# Shaping a nanobody against a Deinococcus PemK/MazF toxin

The target is a PemK/MazF family toxin from a type II toxin-antitoxin system of Deinococcus. Its site is mostly loops, with a small helical part.

Target sequence: MADFPEHDPSGHEQEGPRPAVLVGLPTNAGRPRFPVLMLAPVTTFRGQPWVTAAPDLYPVLSVGAGGLRVDSVALIDQTRALDASRVSRYLGTLTSGEYAPVHAAVRLIFSI

Starting nanobody: EVQLVESGGGLVQAGGSLRLSCVASGISSNMDYMAWYRQPPGNERDWVATILRSSTYYADSVKGRFTVSRDNAKNTLYLQMNSLEPEDTATYYCWDVKNRIWGQGTLVTVSS

Co-folded model of the target and the binder:
Amino acid sequence: MADFPEHDPSGHEQEGPRPAVLVGLPTNAGRPRFPVLMLAPVTTFRGQPWVTAAPDLYPVLSVGAGGLRVDSVALIDQTRALDASRVSRYLGTLTSGEYAPVHAAVRLIFSI
Amino acid sequence: EVQLVESGGGLVQAGGSLRLSCVASGISSNMDYMAWYRQPPGNERDWVATILRSSTYYADSVKGRFTVSRDNAKNTLYLQMNSLEPEDTATYYCWDVKNRIWGQGTLVTVSS
Repeated sequence: MADFPEHDPSGHEQEGPRPAVLVGLPTNAGRPRFPVLMLAPVTTFRGQPWVTAAPDLYPVLSVGAGGLRVDSVALIDQTRALDASRVSRYLGTLTSGEYAPVHAAVRLIFSI
Repeated sequence: EVQLVESGGGLVQAGGSLRLSCVASGISSNMDYMAWYRQPPGNERDWVATILRSSTYYADSVKGRFTVSRDNAKNTLYLQMNSLEPEDTATYYCWDVKNRIWGQGTLVTVSS
């Protein structure tokens, strides 16, 4: 669970406490100056057509994946850095198969 | 390479039933994440139903009347349509979300 701060002015970004997927860990590349994590917010999947129309951008995570209680969507286009202090709770770990579409989405949006 | 072929469309009277089939072919075809859409004459393609592994999701306009299901042994997606009304008249398409492949469509005409 991670707390996504509100924006002023508000946009279409996700805000408030919600599940998130860790998509980048700065310590993998060295010793960062500040304890930040790269996180993508998660929302409930309800069959939304905008998810199914862009599956490479919005990977779905089935119920039970990483401790998720419902079918969920990772919003990779809302990936951001958050201070580790905003992470209140560990929910679980995705299997390599469950994480693969998240990894692919990150590679696509960052052109890597 | 995945290919999708819909069948089972036709003319039916209001209140009747039809079952649509979508057969997937290809070396690595996988039907874990599939959807049905429909395009009424002269209109945009509208979402109908989605199956994600064992979970199913429906547009409000078809809830309780339509059922999506899958037979993995036959690589076939089904749409059971009951209590059909004239507003259900459309070309019905299956959509493979992971591969971003549309089928060719099957026409359903519901007469009063």

The target's loops present hydrophobic F45, P55 and V60 alongside acidic D56 and D71, while P49, T52 and A53 are helical. Numbering is sequential along each chain, with no antibody scheme, and residues are the binder's unless assigned to the target.

All structures and outcomes here are computed, and none is measured. Each trial is compared with the baseline, the best design so far.

## Around target F45 and D71

Trial 1. What do Y33V and R100T do?

Prediction: The design ranks worse. The replacements remove a ring lying against target T52 and V60 and a salt bridge to target D56. The variant cannot be placed reliably, so its contacts are unknown.

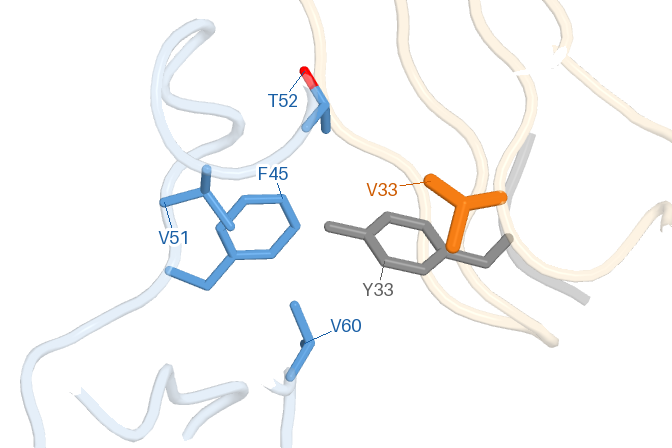
Y33V near target F45, T52 and V60, with the old side chain gray, the new one orange and target residues blue. The close-ups each come from a single predicted structure, whose polar contacts are dashed; the text follows the consensus of the predictions, so the two can differ.

Trial 2. How do Y33I, R53G and Y57F fare?

Prediction: Predicted binding is reduced, and the complex is uncertain. R53 only grazes target S62, so losing the Y33 ring or the Y57 hydrogen bond to target D71 may matter more.

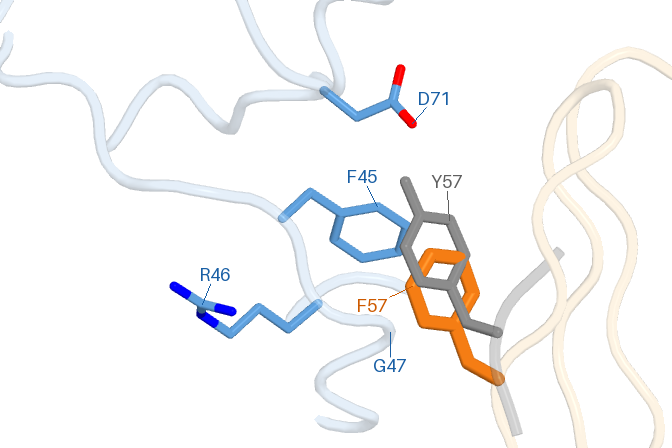
Y57F beside target F45, R46, G47 and D71.

Trial 3. What if Y57F comes with R53Y?

Prediction: The pair is computed to be unfavorable. Phenylalanine lacks the hydroxyl that reaches target D71, but with no dependable structure, neither replacement can be singled out.

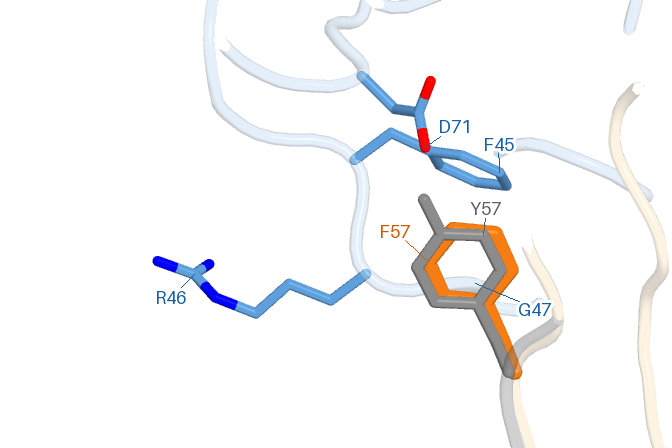
Y57F with target F45, G47 and D71.

Trial 4. What follows from L52W and S55R?

Prediction: The modelled interaction gets stronger, and both replacements enter the baseline. Tryptophan keeps leucine's contacts with target F45, V60 and D71 and extends to S62. Arginine turns serine's hydrogen bond with target D71 into a salt bridge, while T50 gains a hydrogen bond to the target's G47 backbone. Broader packing and complementary charge may both help.

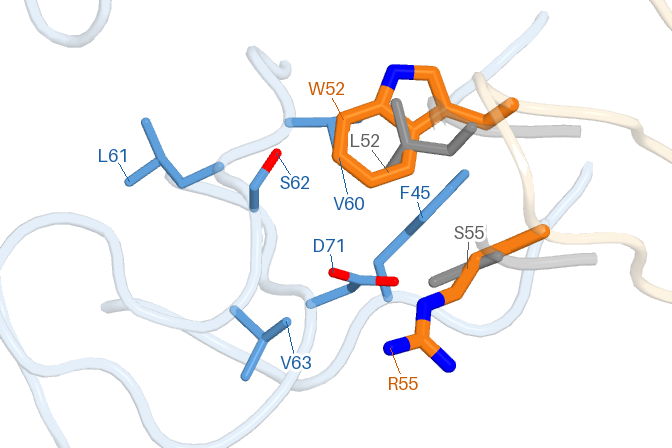
L52W and S55R among target F45, V60, S62 and D71.

Trial 5. How do Y57F, K98R and R100K compare?

Prediction: This design ranks better and becomes the baseline. F57 still lies along target F45, R46 and G47 but loses the bond to D71. K100 retains the salt bridge to target D56 and adds packing against it and P55. Neither side chain at 98 touches the target steadily. Since Y37 and T50 also lose hydrogen bonds, the contacts do not readily explain the gain.

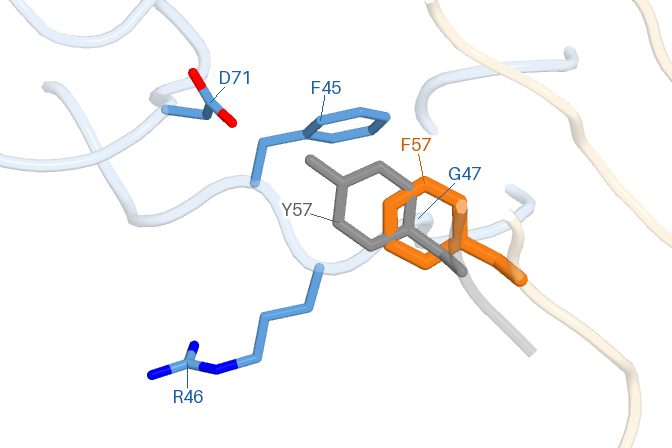
Y57F alongside target F45, R46, G47 and D71.

Trial 6. What about T50G, W52Y and F57L?

Prediction: Predicted binding is greatly reduced, with no trustworthy placement. T50 only brushes target T52, whereas W52 and F57 both cover target F45. Shrinking all three may leave this surface poorly filled.

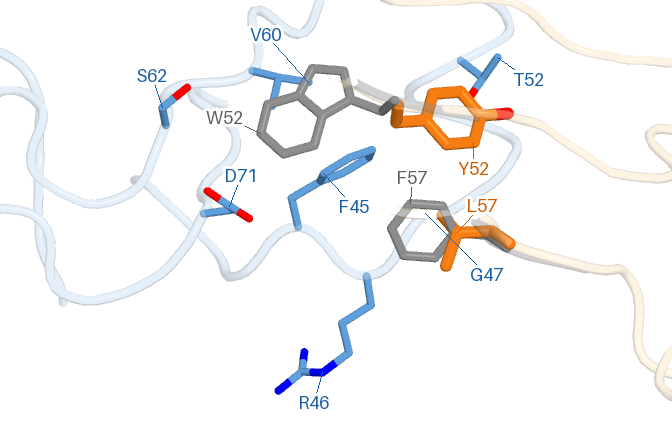
W52Y and F57L overlaid on the earlier pose, near target F45, G47 and V60.

Trial 7. How does the design respond to R55Y and V97W?

Prediction: It ranks far worse, and its orientation is unclear. Tyrosine cannot form the salt bridge to target D71, and tryptophan may be too bulky where valine meets target T52 and P55.

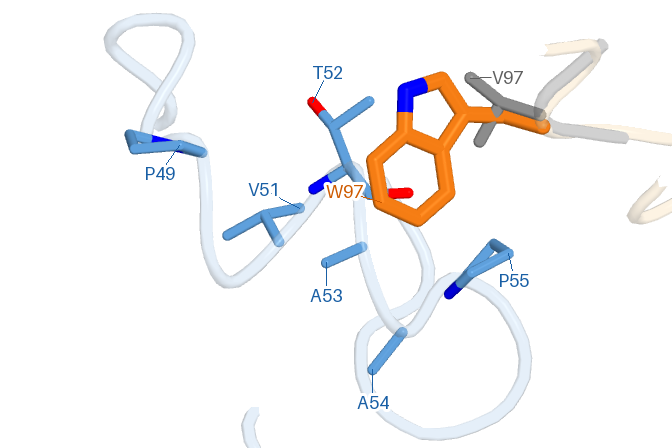
V97W set onto the earlier pose, by target T52 and P55.

## The target's R46 and V60 loops

Trial 8. What comes of Y33V, R53H and F57R?

Prediction: Predicted binding is improved, and all three are carried forward. Position 33 leaves target T52 and V60 for F45, and position 53 switches its hydrogen bond from target S62 to D71. R57 trades the ring's contact with target F45 for a hydrogen bond to the target's R46 backbone, lying along G47 and Q48.

Y37 gains bonds to target T52 and the A53 backbone, and T50 to the target's G47 backbone. These polar contacts may outweigh losing the R55 salt bridge and the W52 contacts with target V60 and S62.

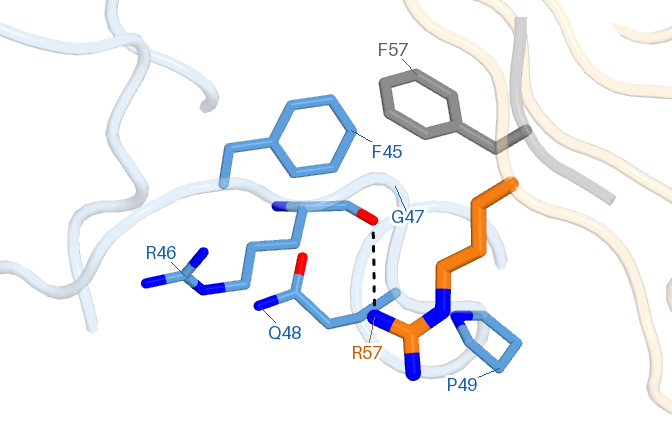
F57R beside target R46, G47 and Q48.

Trial 9. What is the effect of R98Y and K100R?

Prediction: The modelled interaction gets weaker. In this baseline, R98 hydrogen-bonds to target S62 and the V60 backbone. Tyrosine instead bonds to the target's Y58 backbone and rests against P55, P59 and V60. R100 keeps the salt bridge but leaves target P55, and Y37 loses its bond to target A53. The ring's added packing apparently does not compensate.

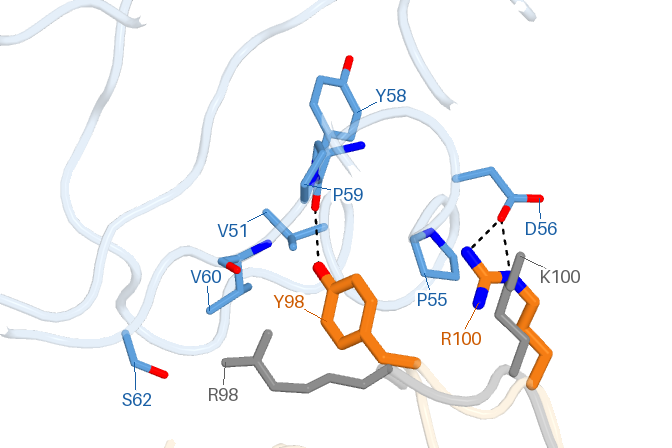
R98Y and K100R with target P55, D56, V60 and S62.

Trial 10. Where do W52Y, V97I and R98K lead?

Prediction: They are computed to be strongly unfavorable, yielding no reliable complex. They alter the ring against target F45, R46, G47 and D71, enlarge the valine beside target P55, and shorten the side chain reaching target V60 and S62. Any of these could contribute.

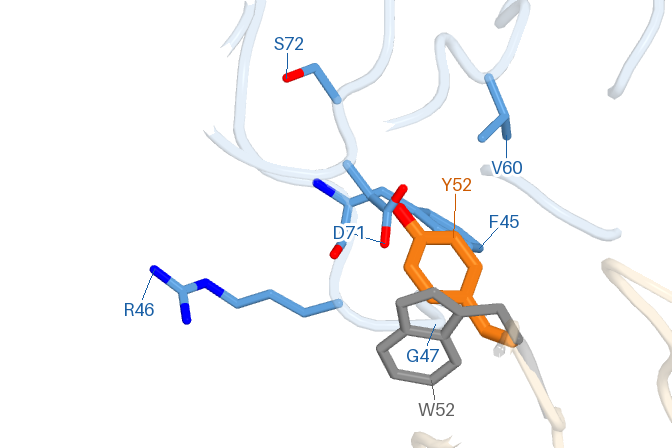
W52Y superimposed on the earlier pose, near target F45, G47 and D71.

Trial 11. What happens with W52Y and R57Y?

Prediction: The pair is predicted to weaken binding sharply. No clear arrangement emerges, but reduced coverage of target F45 and loss of arginine's bond to the target's R46 backbone are plausible costs.

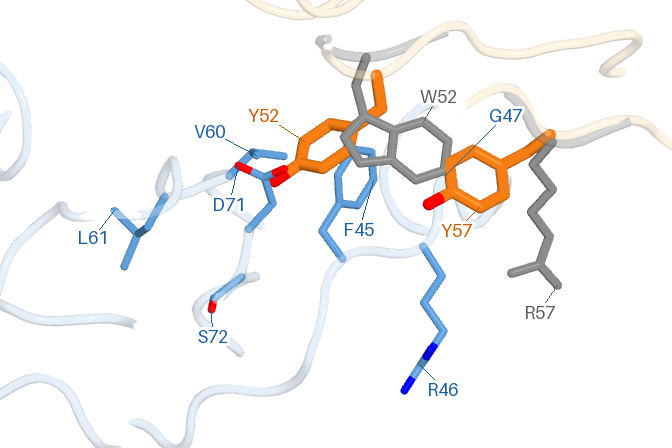
W52Y and R57Y laid over the earlier pose, by target F45, R46 and D71.

## From target F45 across the helix to D56

Trial 12. How do R57P, W95S and V97K perform?

Prediction: The variant ranks far worse and has no settled placement. Proline cannot donate a hydrogen bond to target R46. Serine is probably too short to replace tryptophan's bond to the target's T52 backbone, and lysine brings charge to valine's spot against target T52 and P55.

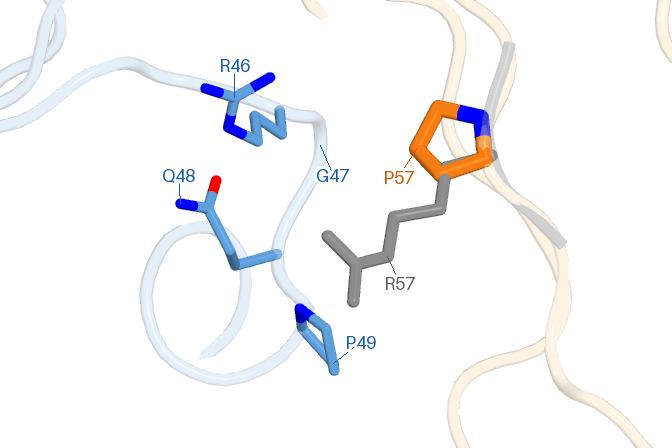
R57P mapped onto the earlier pose, near target R46, G47 and Q48.

Trial 13. What if V33Y accompanies W52Y and R57Y?

Prediction: Predicted binding is reduced. All three tyrosines touch target F45. Y52 hydrogen-bonds to target S62 and the V60 backbone, and Y57 to target D71 instead of R46. The R55 salt bridge returns, but Y37 loses its bond to target A53, H53 its bond to target D71, and W95 its packing against target P55.

Only V33Y separates this from trial 11, so it softens the penalty in this setting, perhaps by reaching target T52 and V60.

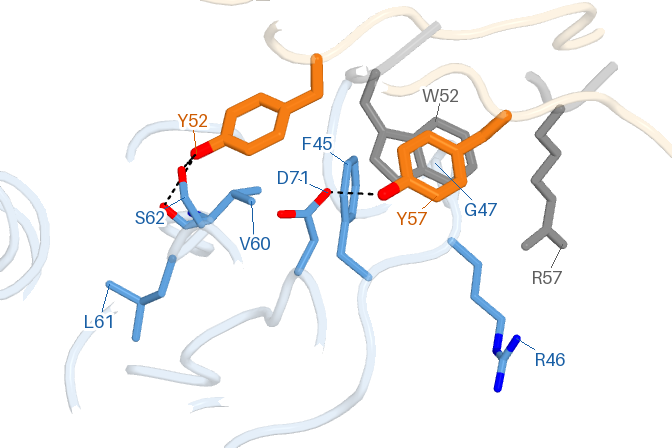
W52Y and R57Y among target F45, V60, S62 and D71.

Trial 14. What do W52F, V97T and K100N bring?

Prediction: The modelled interaction gets much weaker, leaving the new contacts undefined. Possible causes are a smaller ring at target F45, a polar group against target P55, and no charge to pair with target D56.

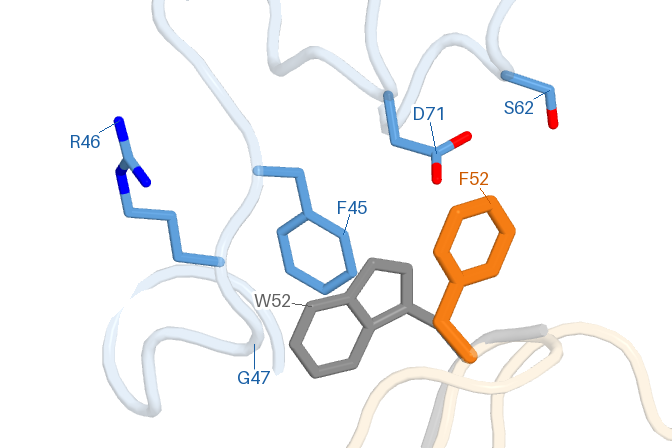
W52F overlaid on the earlier pose, beside target F45, G47 and D71.

Trial 15. How about V97P and R98K?

Prediction: The design ranks worse. Proline preserves valine's contacts with target T52 and P55, but lysine loses arginine's hold on target V60 and S62, making it the likelier cause. The Y37 bond to target A53 also disappears.

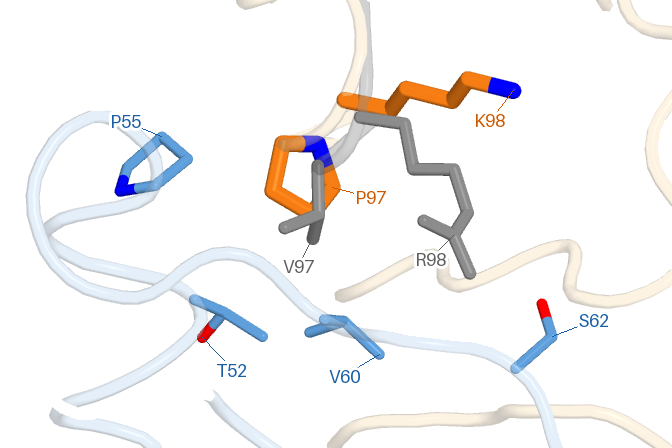
V97P and R98K with target T52, P55, V60 and S62.

Trial 16. What results from R57K, W95Y and V97I?

Prediction: Predicted binding is much reduced, and the geometry is uncertain. Each replacement keeps its chemical class, yet the bonds from R57 and W95 to the target's R46 and T52 backbones may need precise reach. Isoleucine may also crowd target P55.

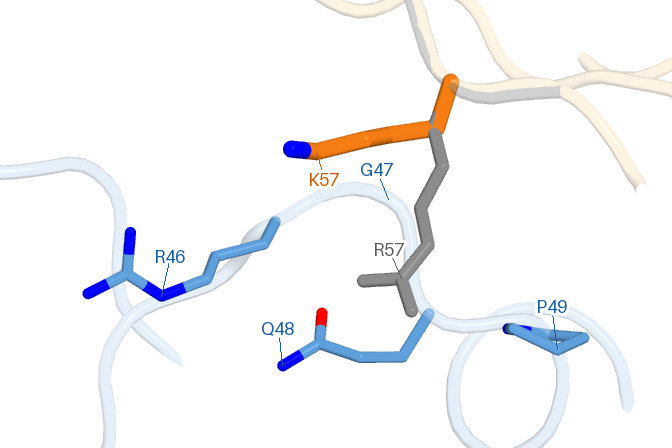
R57K placed on the earlier pose, by target R46, G47 and Q48.

Trial 17. How do V33A, W95F and K100M fare?

Prediction: The set is computed to be highly unfavorable, with no dependable complex. Alanine offers target F45 less surface, the phenylalanine ring cannot hydrogen-bond to target T52 as tryptophan does, and methionine cannot form the salt bridge to target D56.

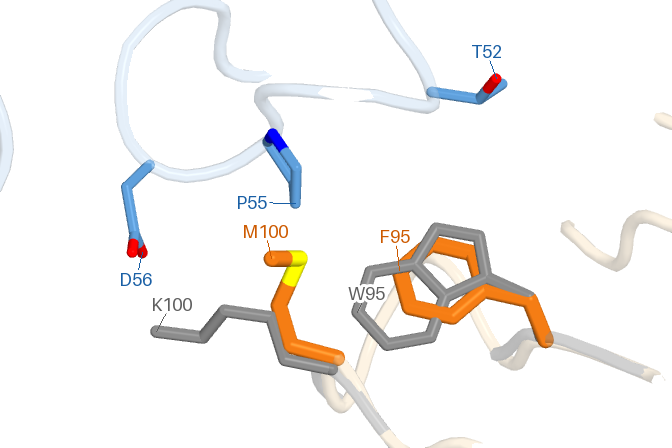
K100M and W95F laid onto the earlier pose, near target T52, P55 and D56.

## The whole interface

The best design comes from trial 8 and ranks far better than the start, with a moderately confident predicted interface. It carries Y33V, L52W, R53H, S55R, Y57R, K98R and R100K.

Final sequence: EVQLVESGGGLVQAGGSLRLSCVASGISSNMDVMAWYRQPPGNERDWVATIWHSRTRYADSVKGRFTVSRDNAKNTLYLQMNSLEPEDTATYYCWDVRNKIWGQGTLVTVSS

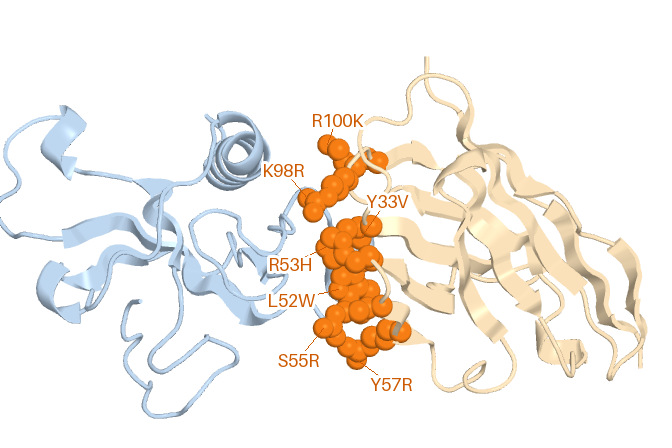
The final complex, with the target pale blue, the binder pale orange and side chains that differ from the start as orange spheres.

Around target F45, the predictions favor a broad tryptophan at 52, accompanied by V33 and by hydrogen-bonding side chains: T50 and R57 for the target's G47 and R46 backbones, and H53 for target D71. At the target's helix, they favor framework W47 against P49, with Y37 bonding to target T52 and A53 and W95 to target T52. Beyond it, they favor compact V97 against target P55, a long R98 reaching target V60 and S62, and a positive K100 for target D56.

The predictions argue against combinations that shrink W52 or W95, put bulk or polarity at 97, replace R98, or neutralize position 100. Because replacements come in groups, these preferences are inferences that depend on the neighbors: Y33V and Y57F each appear in both better and worse designs.